Designing a minibinder for a Pseudoclavibacter DUF4913 protein

A leucine on a target helix lies at the heart of this site on a DUF4913 domain-containing protein from Pseudoclavibacter. The starting minibinder, 71 residues long, meets it with its second and third helices.

Target: MTGGRDAPQGAESAPGRQFATLDDFVREFIGRSCARRVDGRTRVWSARWWDSPEAVLRLRGLWQAWEALKDVPGGASLWFRDHADYHLGVLFSPDGPFESSPDVRDSTSRRGDDLPCAPPPPGHEVTGLTCSTDAAEPPARDRGRL

Starting binder: MSLEEEFKEFLRRFRLRPIDQSMLAEIFEDIERNGFSPMDEKQLEFLIELYEREYPPAAEALRKILERAKQ

A model of the two together, with the target as the first chain:
């Protein structure tokens, strides 16, 4: 009943998409395949990542980019270089989006362990976020400076 | 002008890094697909705050877009 929502549709887990939801992506891929030692001091994490709007924005971006790149030759390498190394660096930073998260001291991971991930509360907005190809117009850009 | 058109005009007017363009596109896509939400508002506020020191005209333009979206 959960995950499938109210309308059983195959389109949400369409062929070619590896993760059906953002929560699946964060738990199954970021937390397992991109896990690092996190001590709550020099690297930080929050098992309640969905409580941070900035973290959600960055993680959804990583999910969408992964789904677009995973089947392209060299795509995983581009995903790390152009997306994951940047966003994960910010997410794990003591000065990043989890800086003031109340669970930082408990959301630790020893070497080789998965990152802790709590499920989003039922009805939380992150459960409705989609991964789509609506960003199909990749910007040919290198020149904006902030 | 539609909210989508305002976002596209914003992206043309302000030369943002590709990573910033991508983050804005995510927020817009969620608004278009699911309607304006409290998460969208907080994410736009994050970006507005991010730009306030380094790119004030972009922050001001984005604030106007946020106020439009709240209507």

That leucine is Leu57. Below, residues numbered under 50 are the binder's and the rest are the target's. Each variant is built from and compared with the baseline, the best design so far. All structures and binding outcomes are computed, and nothing has been measured.

1. Does the R17Q+I19V+Q21W variant retain less affinity than the starting design? Yes, far less, by prediction. Arg17 originally hydrogen-bonds to target Tyr86, Ile19 rests against Tyr86 and His87, and Gln21 has no regular partner. The variant finds no reliable placement, so no single swap can be blamed.

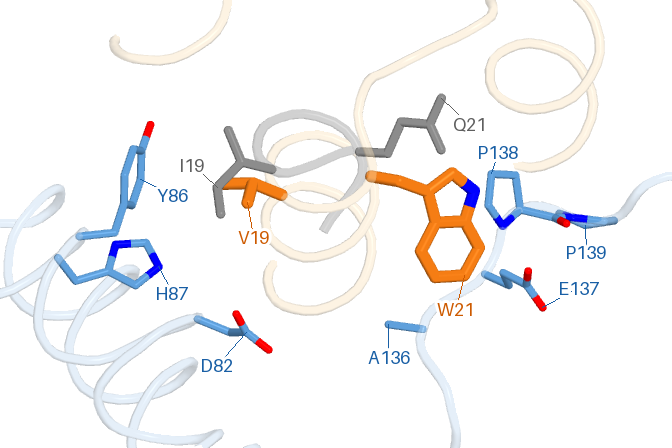
I19V and Q21W near Asp82, Tyr86 and His87, with old side chains gray, new ones orange and target residues blue. Dashes in these pictures mark polar contacts in a single prediction; the text goes by what most predictions agree on, which may be fewer bonds.

2. Does binding get worse or better with I19A+E26V? Much better, the prediction says, and this becomes the baseline. Ala19 keeps both aromatic neighbors with just a methyl group. Val26 gives up glutamate's contacts with Leu57 and Gly61, stays against Arg60 and adds Gln64. Pro18, Ser22 and Met23 gain contacts with Asp82, Gly61 and Arg58 respectively, while Pro38 and Met39 lose some. Smaller side chains may let the second helix settle closer, though the swaps share the credit.

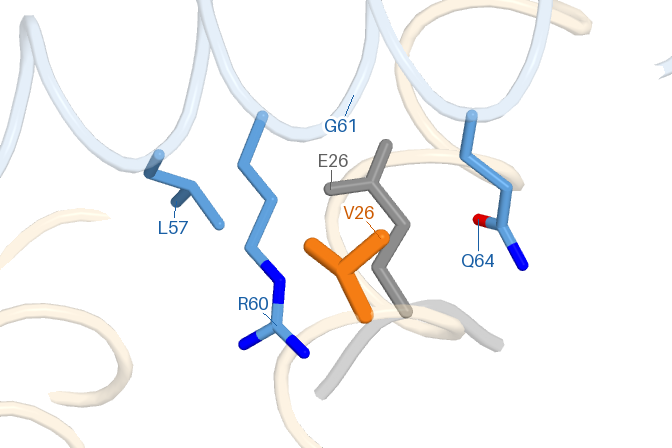
E26V beside Leu57, Arg60, Gly61 and Gln64.

3. Should V26E+M39G be avoided? Yes, predicted binding drops sharply, and no dependable pose emerges. Glutamate returns where valine fitted against Arg60 and Gln64, and glycine removes the side chain that covered Val56 and Glu125. Either could matter, and glycine may also loosen the third helix.

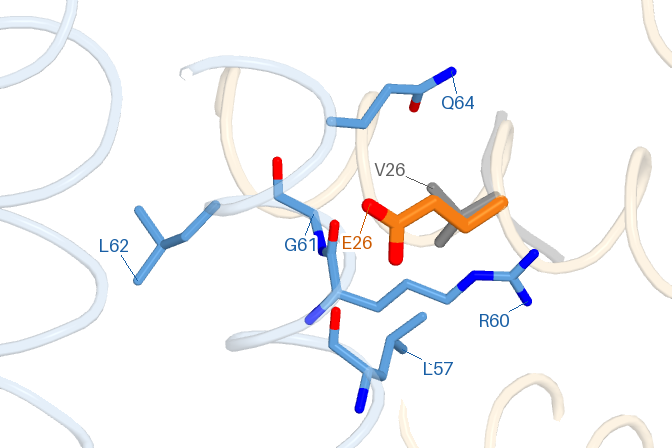
V26E, overlaid on the baseline's pose, near Arg60, Gly61 and Gln64.

4. Is A19V+R33M bad news for binding? Yes, the modelled binding is weaker. Val19 still meets Tyr86 and His87, but Met33 cannot replace arginine's hydrogen bond to Thr130. Ser22 loses Gly61, Met23 loses Arg58, and Val26 loses its backbone hydrogen bond to Arg60, suggesting that the bulkier valine props the helix away.

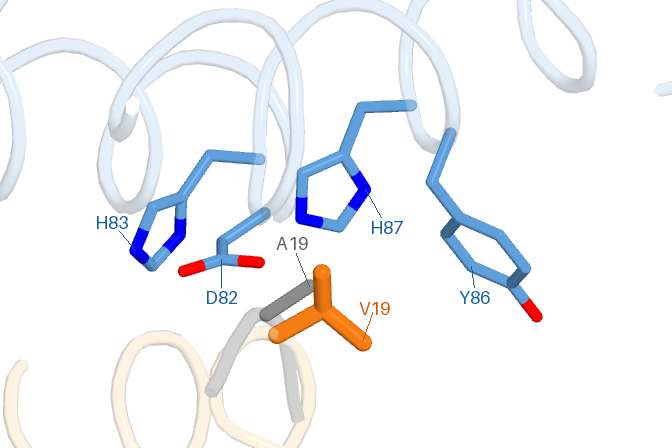
A19V among Asp82, His83, Tyr86 and His87.

5. Does M23Q retain less affinity than the baseline? Yes, its expected affinity is far lower, and the complex no longer takes a convincing shape. Met23 spans Leu57, Arg58 and His87. Glutamine is similar in length, but its polar amide probably suits this spot much less than a flexible, oily thioether does.

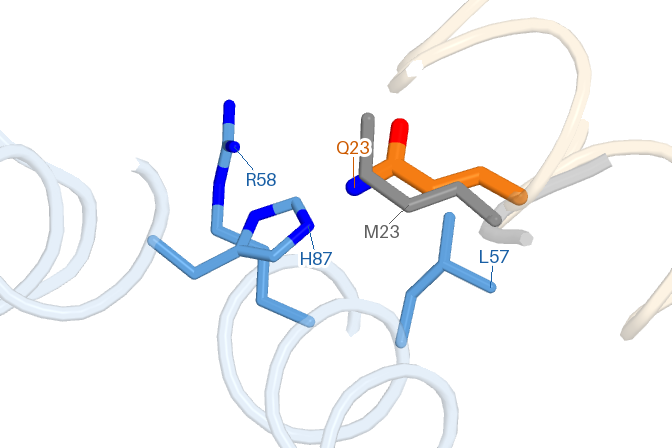
M23Q beside Leu57, Arg58 and His87.

6. Is binding worse or better with R15I+A19K+Q43V? Much worse, as modelled, and the binder sits differently. Lys19 leaves Tyr86 and His87 for a salt bridge with Glu99. Val43 still touches Pro53 but lacks glutamine's hydrogen bond to that backbone and its contact with Leu57. Position 15 has no lasting partner either way. The new charge pair apparently cannot replace the original fit.

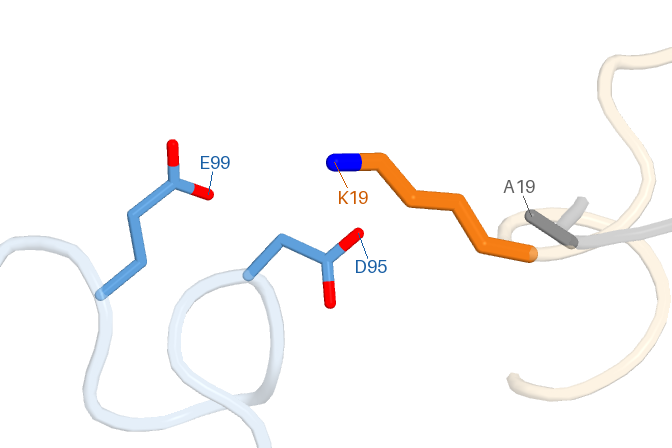
A19K near Asp95 and Glu99, with the old binder laid onto the variant's pose.

7. Should A19L+D30I+R33L be avoided? Yes, predicted binding falls steeply, leaving no trustworthy pose. The swaps put more bulk beside Tyr86 and His87, and remove the groups behind Asp30's salt bridge to Arg60 and Arg33's hydrogen bond to Thr130. Their separate costs cannot be told apart here.

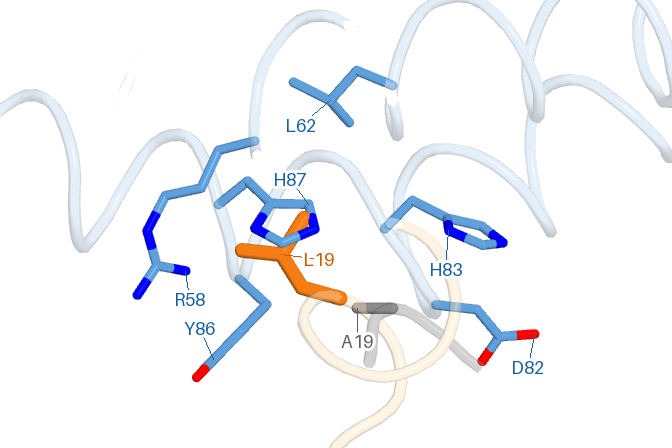
A19L, overlaid on the baseline's pose, near Leu62, His83, Tyr86 and His87.

8. Is I27L bad news for the binder? No, it's good news for predicted binding, and it joins the baseline. Leu27 only grazes Leu57, which isoleucine pressed against. Ala19 gains a backbone hydrogen bond to His87, while Val26 loses its own to Arg60. These contacts do not clearly explain the gain, though leucine's greater comfort in a helix may help.

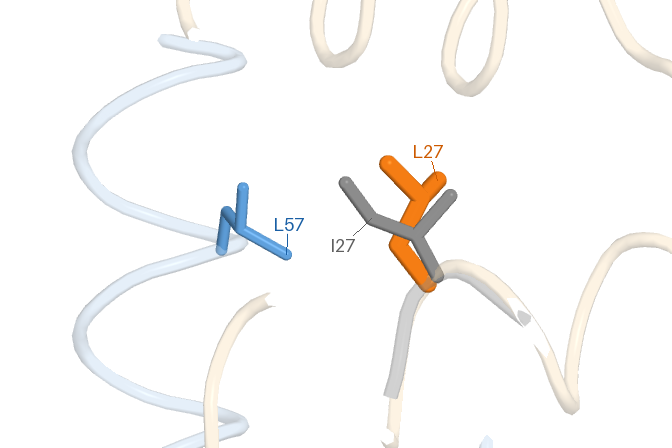
I27L next to Leu57.

9. Does E29Q+R33H+S37K retain less affinity? No, it is predicted to hold about the same, and the baseline stays. Gln29 gives up glutamate's hydrogen bond to Ser132 and only brushes that residue and Gln64. Position 33 trades a faint touch on Asp134 for one on Pro139, and position 37 still skims Glu125. This rim seems tolerant.

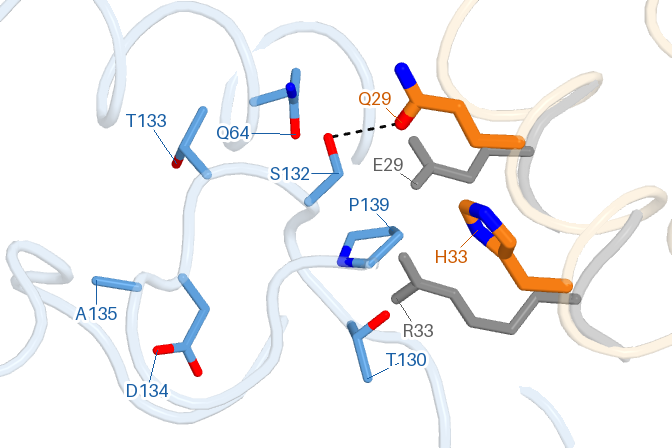
E29Q and R33H near Gln64, Ser132, Asp134 and Pro139.

10. Does D20G+F46Y make binding worse or better? Far worse, by computation. Phe46 lies against Glu54 and Leu57, whereas Tyr46 hydrogen-bonds to Glu54 and Arg58 and leaves the leucine. Gly20 loses aspartate's light touch on Tyr86. Arg17 also loses Tyr86, and Ala19 its bond to His87, although Val26 regains its bond to Arg60. Lost nonpolar contact or a glycine-weakened helix could outweigh the added hydrogen bonds.

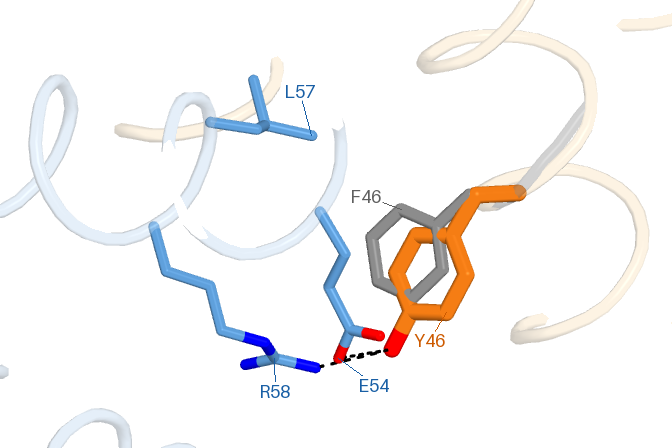
F46Y beside Glu54, Leu57 and Arg58.

11. Should P18Q+E29Q+P38Y be avoided? Not necessarily; it's about neutral for predicted binding, and is not carried forward. Gln18 brushes Asp82 and His83 where proline rested on Asp82, Gln29 again drops the Ser132 bond, and Tyr38 skims Glu125 as proline did. These contacts look peripheral.

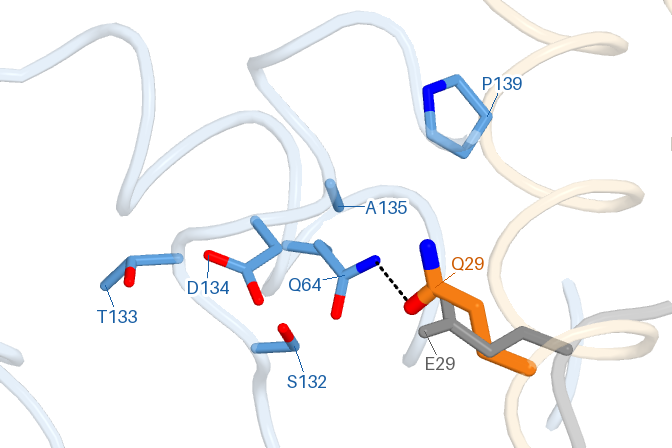
E29Q near Gln64 and Ser132.

12. Is A19L+Q43R bad news for binding? Yes, very bad news in the prediction, which yields no credible pose. Leucine may crowd Tyr86 and His87. Arginine puts a longer, charged side chain where Gln43 bonds to Pro53's backbone and touches Leu57. Either swap may be responsible.

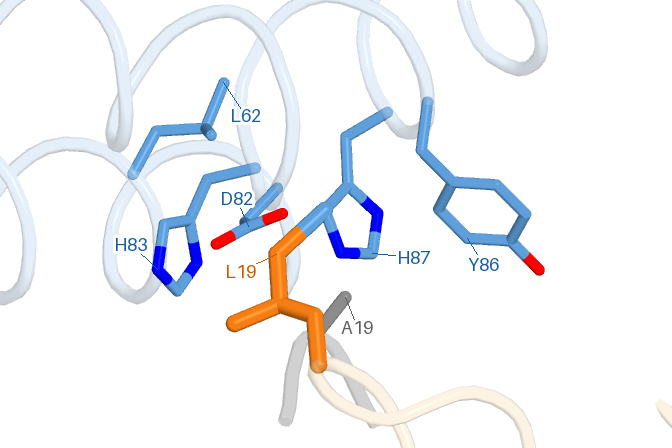
A19L among Leu62, Asp82, His83, Tyr86 and His87.

13. Does A25G+V26A retain less affinity? Yes, its computed affinity is lower. Ala26 still meets Arg60 and Gln64, and Leu27 now rests on Leu57, while position 25 stays clear of the target. Alanine may fill the space less well than valine, or glycine may destabilize the helix.

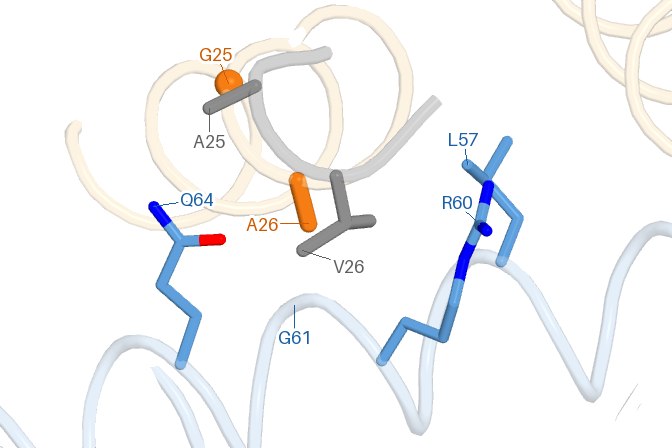
V26A and A25G near Leu57, Arg60, Gly61 and Gln64.

14. Is binding worse or better with A19L alone? Much worse, by prediction. Leu19 still contacts Tyr86 and His87, but the backbone hydrogen bond to His87 disappears, and Arg17 loses Tyr86. The bulk probably holds this end of the helix too far out, which could also account for the other variants carrying Leu19.

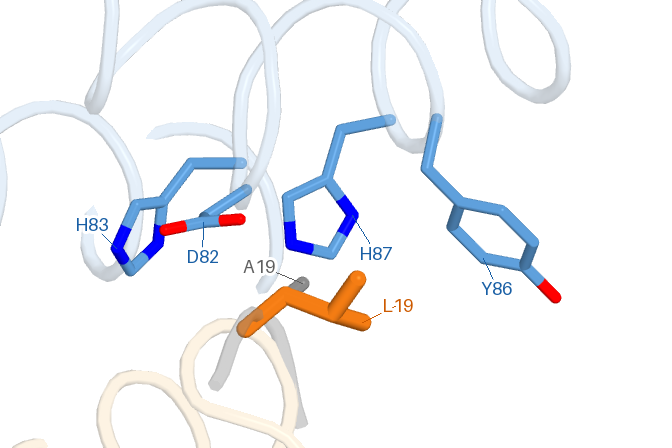
A19L beside Asp82, His83, Tyr86 and His87.

15. Should S22V+D30E+D40T be avoided? No, it boosts predicted binding and becomes the baseline. Val22 extends serine's contact with Gly61 to Gln64 and His83. Glu30, longer than aspartate, turns a faint touch on Arg60 into close contact and a salt bridge. Position 40 stays off the interface. The gain comes even though Arg33 nears the like-charged Arg60 and Ala19 loses its bond to His87. Val22 and Glu30 are plausible causes, but neither is tested alone.

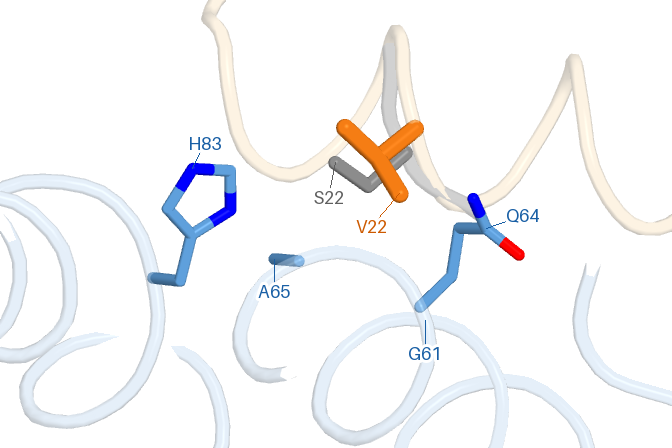
S22V among Gly61, Gln64, Ala65 and His83.

16. Is P18Q bad news for binding? No, it is predicted to be neither good nor bad, so proline stays. Glutamine again exchanges firm contact with Asp82 for light touches on Asp82 and His83, suggesting that this position contributes little.

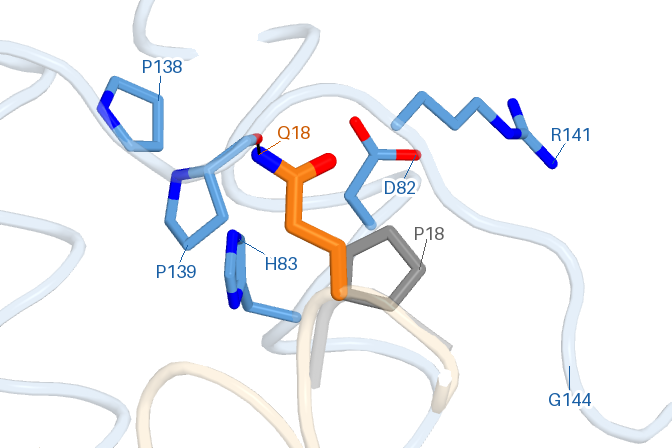
P18Q near Asp82 and His83.

The best design carries I19A+S22V+E26V+I27L+D30E+D40T. Its interface is modelled with confidence, and it is predicted to bind far better than the start.

Final binder: MSLEEEFKEFLRRFRLRPADQVMLAVLFEEIERNGFSPMTEKQLEFLIELYEREYPPAAEALRKILERAKQ

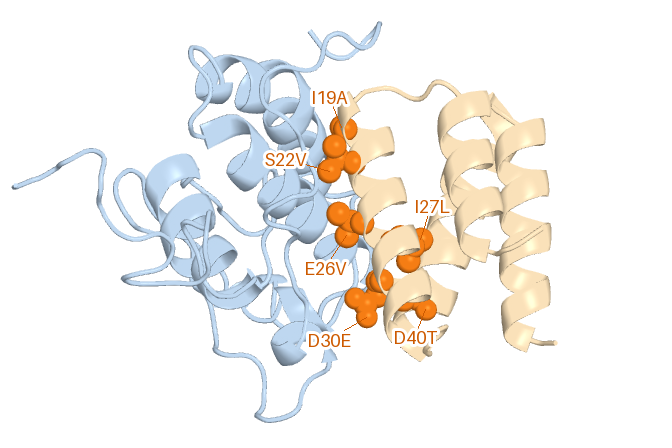
The final complex, with the target pale blue, the binder pale orange and the side chains that differ from the start as orange spheres.

What does this target want from a binder? The predictions favor a closely fitted, largely nonpolar face on the second helix: a small alanine at 19 against target Tyr86 and His87, methionine at 23 across Leu57, Arg58 and His87, and leucine at 27. With support only from combined swaps, they also favor valine at 22 over Gly61, valine at 26 beside Arg60 and Gln64, and glutamate at 30 to pair with Arg60. On the third helix, the best design has Met39 on Glu125, Lys42 on Pro53, Gln43 bonded to Pro53's backbone, and Phe46 and Leu47 on Leu57. Positions 18, 29, 33, 37 and 38 accept some substitutions.

The clearest things to avoid are bulk at 19 and a polar amide at 23. Every variant that puts glycine in a helix or replaces Gln43 or Phe46 also has weaker predicted binding, though always alongside other swaps. New hydrogen bonds and salt bridges do not appear to make up for a poorer fit.